A binder for this site on 5-hydroxyisourate hydrolase faces a mixed chemical problem. The surface combines strands and loops, with exposed leucine and tyrosine side chains, small polar groups and charges of both signs. Covering its nonpolar parts also takes water away from polar neighbours, which then need new partners.

Target sequence: MSTLSTHVLDTSTGRPAEGLSLTLEARSGEDFRELSRGVTNADGRVKDLSGANTKLQPGVYRLTFDTGAWFQARGQRGFYPYVQVVFEVTATDEHYHVPLLLSPFGFSTYRGS

Starting nanobody (VHH) sequence: QLQLVESGGGLVQPGGSLRLSCAASGFTLSKYAMAWVRQPHGKGLEYIATILPGGDGTWYSDSVKGRFTISRDNAKNTLYLQMNSLKPEDTAMYYCARLDDFPLGDDDEYKGQGTQVTVSS

Co-folded model of the target and the binder:
Amino acid sequence: MSTLSTHVLDTSTGRPAEGLSLTLEARSGEDFRELSRGVTNADGRVKDLSGANTKLQPGVYRLTFDTGAWFQARGQRGFYPYVQVVFEVTATDEHYHVPLLLSPFGFSTYRGS
Amino acid sequence: QLQLVESGGGLVQPGGSLRLSCAASGFTLSKYAMAWVRQPHGKGLEYIATILPGGDGTWYSDSVKGRFTISRDNAKNTLYLQMNSLKPEDTAMYYCARLDDFPLGDDDEYKGQGTQVTVSS
């Protein structure tokens, strides 16, 4: 089964986004069910979101970054109350890295390594 | 084994230019998100420029936007940072890194040698 990590970089400052909350969900029918939660560390990373003893099966997942609260805690305003990235896991034993390059009024994501 | 070797630093006057190079071995540079990261003496690391895999997506921190340009030469497996209009506040040790892998911390394994840039009159 596959694993998942992320990295959040505040691109306006060039600093990792420490302390940003995020939630991983799996699609079940027409809904999403929460699998795990994480908070980015001092490097802006969560190394494994798939859970301590559970790896991801093939399927559709949604990663929600609580970006609005993160900016607000820093005394800043951002355009996005939160950012959601929906992606598909097709492999049974790969690592998926889904980072977020975040600024107050823009973001980018990509499949990393 | 992965290896990244920075070069091209030196002493330069304010307003001057330098071009940093980062020779990669052990992996194909163009397949990974790459970054230039700098560390002023006694300060934390700052990600200043990134280049995304497979494309021309680039990003720059506000402190260097318009003055610095990240690029790569796939045939040489080498990453570059062209630095123009240098200011004293650009003085730092400069590292290249795979963006997804470069940990912050005090562990010497993760902090290669880097290349020193000093901007001073």

All structures and effects described here come from computation, not from experiment. Residues are numbered sequentially along each chain rather than by an antibody scheme. Each design is made from, and compared with, the best design so far, called the parent.

In the starting complex, binder A33, L52 and P53 gather around target Y110, while binder Y47 and W59 lie against the target stretch from L9 to G14. The binder's CDR3 loop hydrogen-bonds to target R45 through the backbone of L99, D100 and F102.

The first design carries Y32A, and computed binding goes down. The tyrosine rests against target S113, whereas alanine keeps no persistent contact, probably because it is too short. Elsewhere, binder L99 gains contact with target Y110 and binder D62 loses target S12. The starting sequence remains the parent.

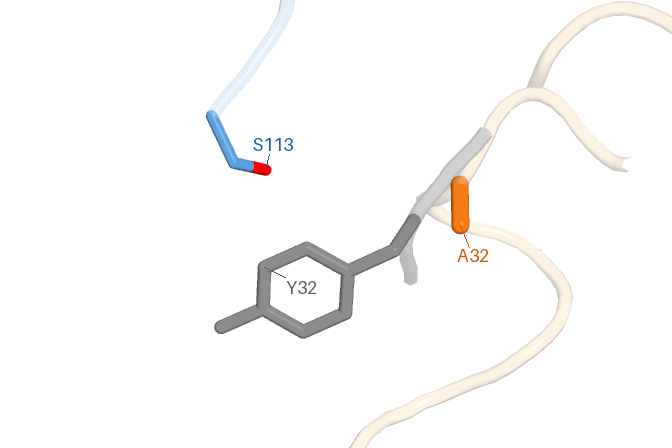
Y32A beside target S113, with the old side chain in gray, the new one in orange and target residues in blue. Only one of the repeated predictions is pictured each time, with dashes for its possible hydrogen bonds; the discussion ignores those that don't recur across predictions.

D100S with P103D is predicted to be strongly deleterious. In the parent, D100 lies against target H97 and G112 and hydrogen-bonds to target Y110 and the S113 backbone, while P103 only grazes target D43. The variant cannot be placed reliably on the target, and this pair alone does not show which mutation is responsible.

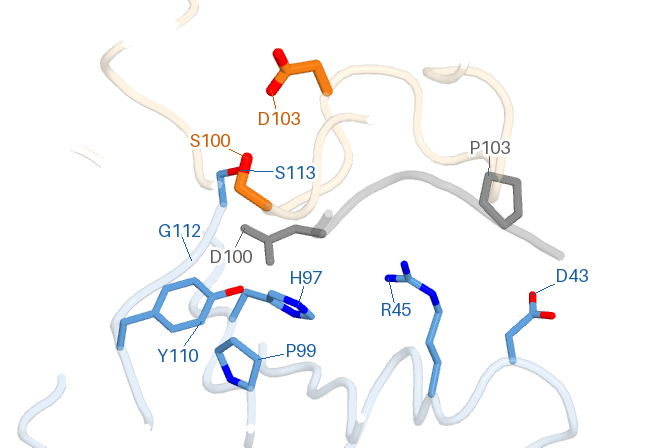
D100S and P103D laid onto the parent's pose, near target D43, R45, H97 and Y110.

Pairing D100S with P103R also sends computed binding sharply down. No dependable bound arrangement emerges. Because opposite charges at position 103 give the same result, suspicion falls on the shared loss of the D100 carboxylate.

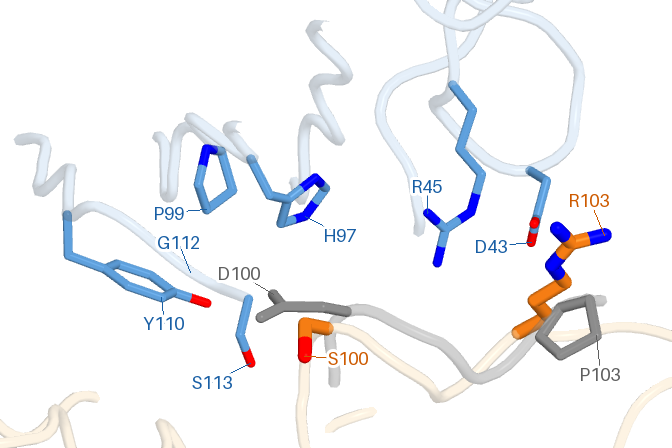
D100S and P103R with target D43, R45, H97 and Y110.

The combination of L52F, L99V, D101W and L104Y is predicted to be very harmful. In the parent, L52 touches target Y110, L104 touches target P16, and D101 makes only marginal contact. The new aromatic rings may crowd the interface, and branched V99 may disturb the backbone that meets target R45, but there is no trustworthy complex in which to check either idea.

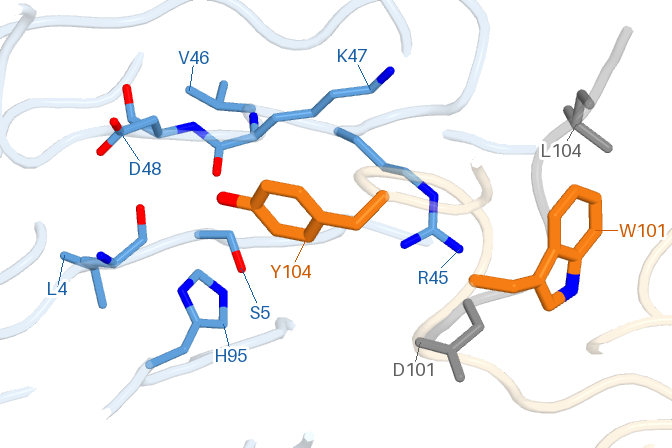
L104Y and D101W laid onto the parent's pose, near target R45, K47 and H95.

With L52Y, D100S, D101E and P103R together, computed binding falls steeply. The binder's placement is uncertain, so the new contacts are unknown. Keeping an acid at position 101 apparently cannot compensate for removing the one at 100, although the other mutations may contribute.

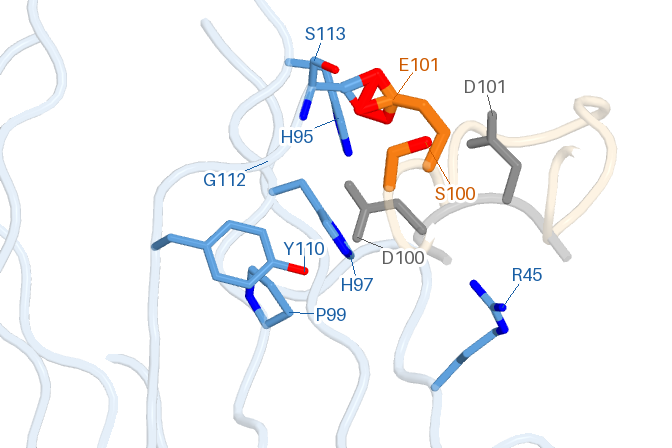
D100S and D101E with target R45, H97, Y110 and S113.

D100S alone is predicted to be strongly deleterious. This single mutation is enough to lose a well-defined complex, so it could account for each earlier design that contains it. Serine is shorter than aspartate and uncharged, and it probably cannot maintain the hydrogen bonds to both target Y110 and the S113 backbone.

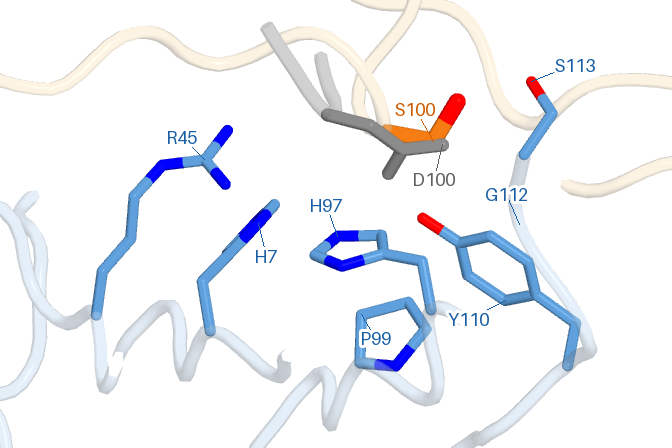
D100S among target H7, R45, H97, Y110 and S113.

The next design carries P103E, and computed binding goes up substantially. Where proline merely brushes target D43, glutamate forms a salt bridge with target K47. It also sits near the like charge of D43, but the new ion pair appears to outweigh that repulsion. This design becomes the parent.

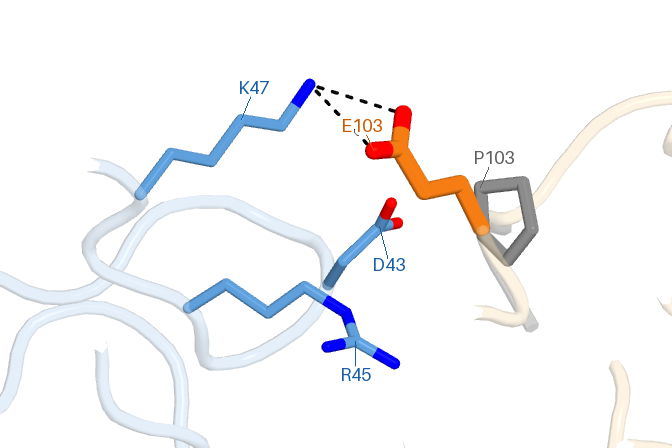
P103E with target D43, R45 and K47.

Adding W59Y and L104R is predicted to be beneficial. In the current parent, W59 lies against target T11, L101 and S108 and hydrogen-bonds to S108, and tyrosine preserves all of this with a smaller ring. At position 104, a salt bridge to target D43 replaces packing and a backbone hydrogen bond with that residue. Neither mutation can be credited alone, and both are carried forward.

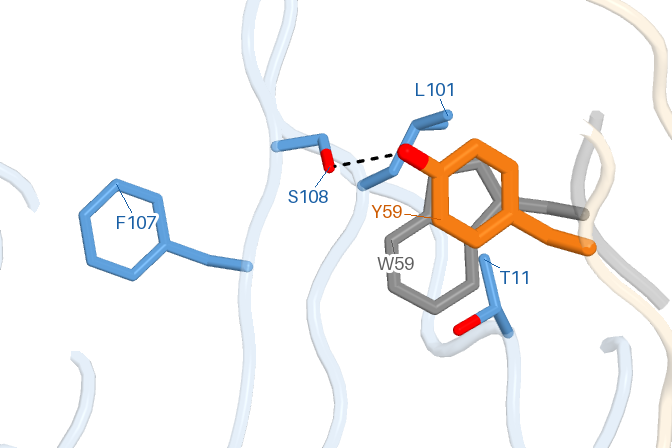
W59Y with target T11, L101, F107 and S108.

When Y59W restores the tryptophan, computed binding drops sharply. The tyrosine's contacts with target T11, L101 and S108 give way to a complex that cannot be modelled with confidence. The smaller ring seems to suit this background better. However, tryptophan is accommodated earlier alongside binder L104, and the contacts do not explain this dependence on context.

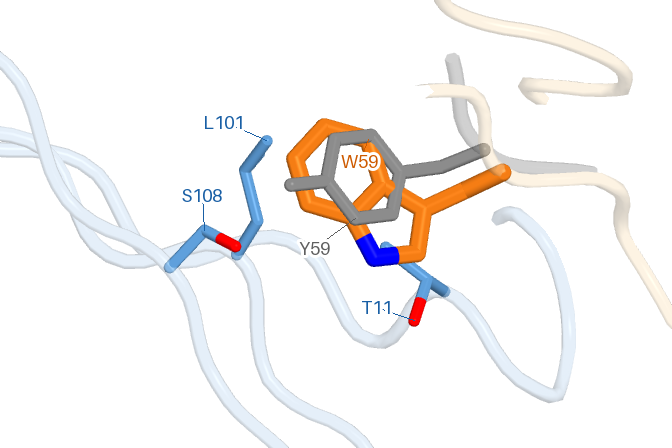
Y59W with target T11, L101 and S108.

T28I, D101G, E103P and R104V are jointly predicted to be very harmful. Binder T28 and D101 have little or no contact to lose, but E103 and R104 form the salt bridges to target K47 and D43. Removing both charges is a plausible cause, though the variant yields no reliable structure to confirm it.

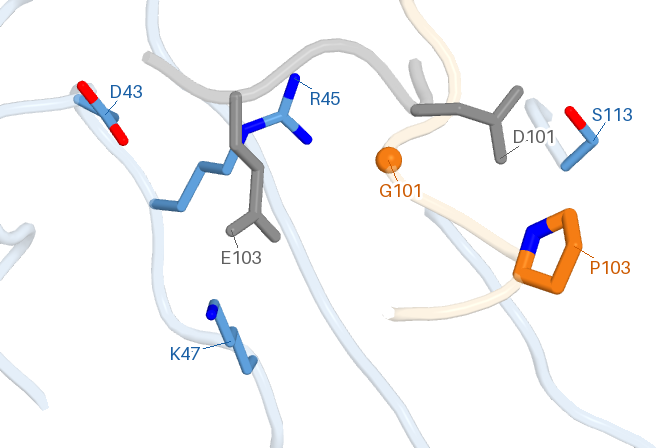
E103P and D101G laid onto the parent's pose, near target D43, R45, K47 and S113.

A design with L29I, Y59W, E103P and R104K shows a large fall in computed binding. Position 29 stays out of contact, and W59 retains its packing but lacks the hydrogen bond to target S108. P103 gives up the salt bridge to target K47, and K104 meets target D43 through a backbone hydrogen bond instead of an ion pair. These polar losses probably add together.

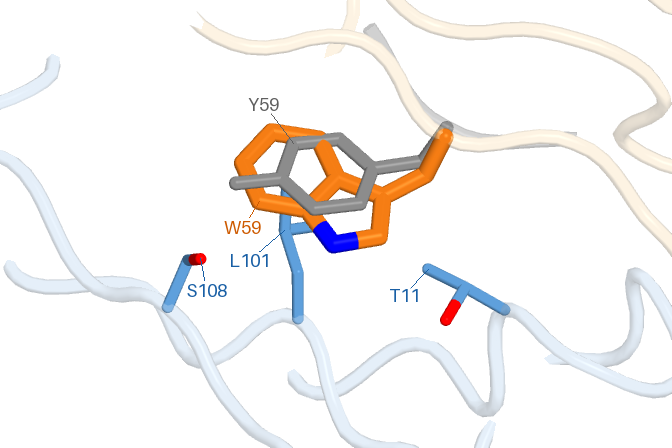
Y59W in the combined design, with target T11, L101 and S108.

L52W with D100Y is predicted to be severely deleterious. Both original residues engage target Y110, and both replacements are much bulkier. No credible pose results, which is consistent with crowding around that tyrosine, loss of the aspartate's hydrogen bonds, or both.

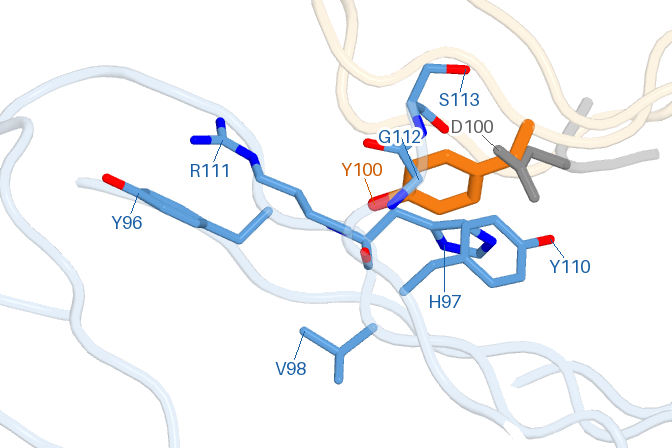
D100Y laid onto the parent's pose, near target H97, Y110, R111 and S113.

With L52I, Y59H, R104E and G105D, computed binding goes up. I52 keeps the contact with target Y110, and H59 still lies against target T11 and L101 and hydrogen-bonds to S108. The charge reversal at 104 trades the salt bridge with target D43 for one with target R15, leaving D43 nearby as a like charge. D105 makes no lasting contact, and binder E46 loses its contact with target G14. The new ion pair may contribute, but no mutation is isolated. All four pass into the new parent.

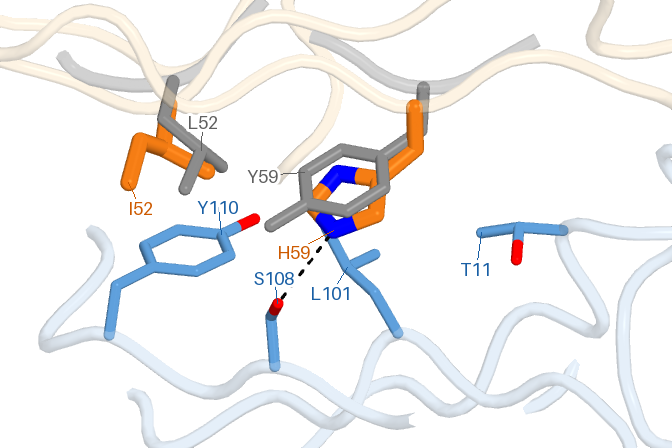
Y59H and L52I with target T11, L101, S108 and Y110.

H59Q with E104Y is predicted to be harmful. Glutamine reproduces the histidine's contacts, and binder E46 regains target G14. Y104, however, only skims target D43 and cannot form the salt bridge with target R15, which makes position 104 the likelier source of the decline.

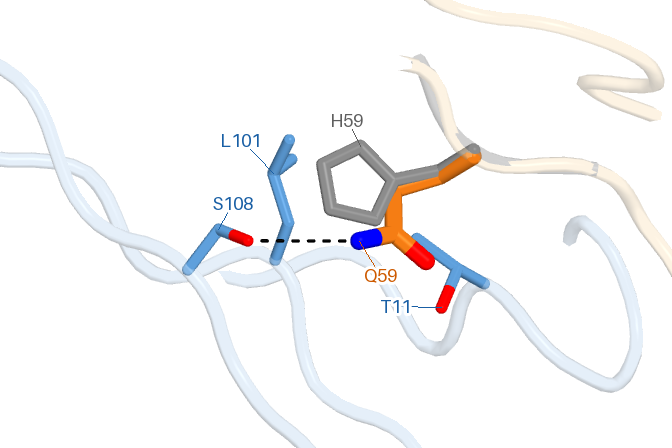
H59Q with target T11, L101 and S108.

On its own, D100Y takes computed binding far down. The backbone hydrogen bond to target R45 survives, but the packing against target H97, Y110 and G112 disappears, as do the hydrogen bonds to Y110 and S113. Taken with the serine result, this suggests that the site needs a compact carboxylate, for which neither a small nor a large hydroxyl-bearing side chain substitutes.

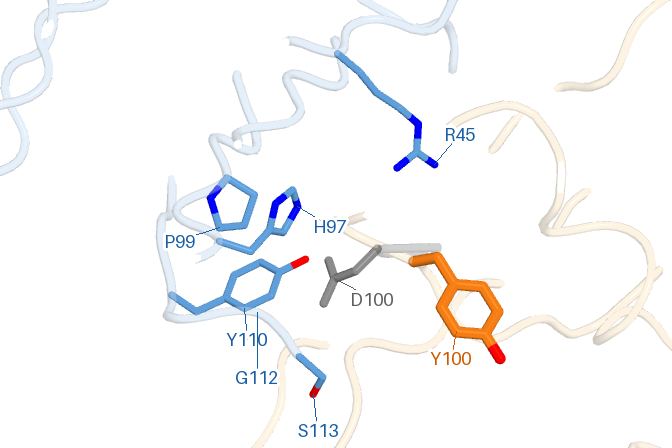
D100Y with target R45, H97, Y110, G112 and S113.

E103P and E104L, which restore the starting residues at these positions, are predicted to be deleterious. Proline scarcely reaches target D43, and leucine has no stable partner. The salt bridges to target K47 and R15 are both lost, and relief of the repulsion near D43 appears insufficient to offset them.

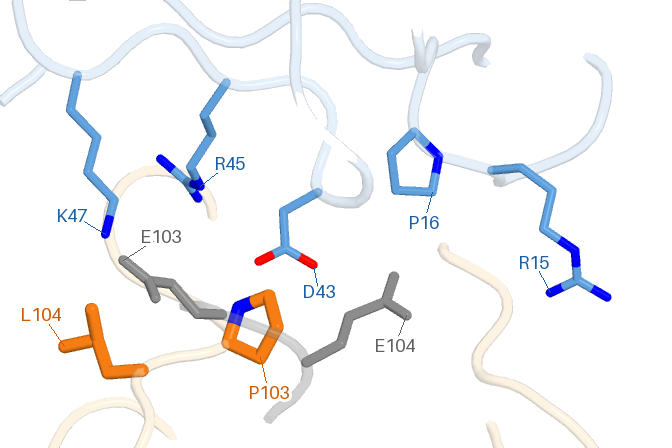
E103P and E104L with target R15, P16, D43, R45 and K47.

The best design overall carries L52I, W59H, P103E, L104E and G105D relative to the start. Its computed binding is far higher than that of the starting nanobody, and its interface is predicted with confidence.

Final sequence: QLQLVESGGGLVQPGGSLRLSCAASGFTLSKYAMAWVRQPHGKGLEYIATIIPGGDGTHYSDSVKGRFTISRDNAKNTLYLQMNSLKPEDTAMYYCARLDDFEEDDDDEYKGQGTQVTVSS

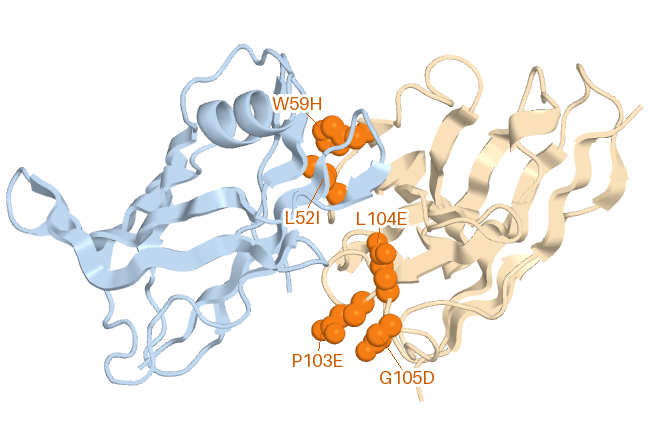
The whole final complex, with the target in pale blue, the binder in pale orange and the side chains that differ from the start as orange spheres.

Above all, the predictions favor aspartate at binder position 100, where it engages target H97, Y110, G112 and S113, within a loop whose backbone hydrogen-bonds to target R45. They also favor glutamate at 103 to pair with target K47, the only gain traced to a single mutation. Position 104 appears to suit a charged side chain that finds a partner, either glutamate with target R15 or arginine with target D43, although both gains come alongside mutations at 59.

At binder position 59, the favored designs have a modest polar ring, histidine or tyrosine, that covers target T11 and L101 and hydrogen-bonds to S108. They keep leucine or isoleucine at 52 against target Y110, and tyrosine at 32 against target S113. Binder L45 and Y47 supply backbone hydrogen bonds to target R15 and G14, but are untested. The predictions argue against replacing D100, shortening Y32 to alanine, stripping the charges from 103 and 104, and combining W59 with R104. Aromatic residues at 52 also warrant caution, though they appear only together with other mutations.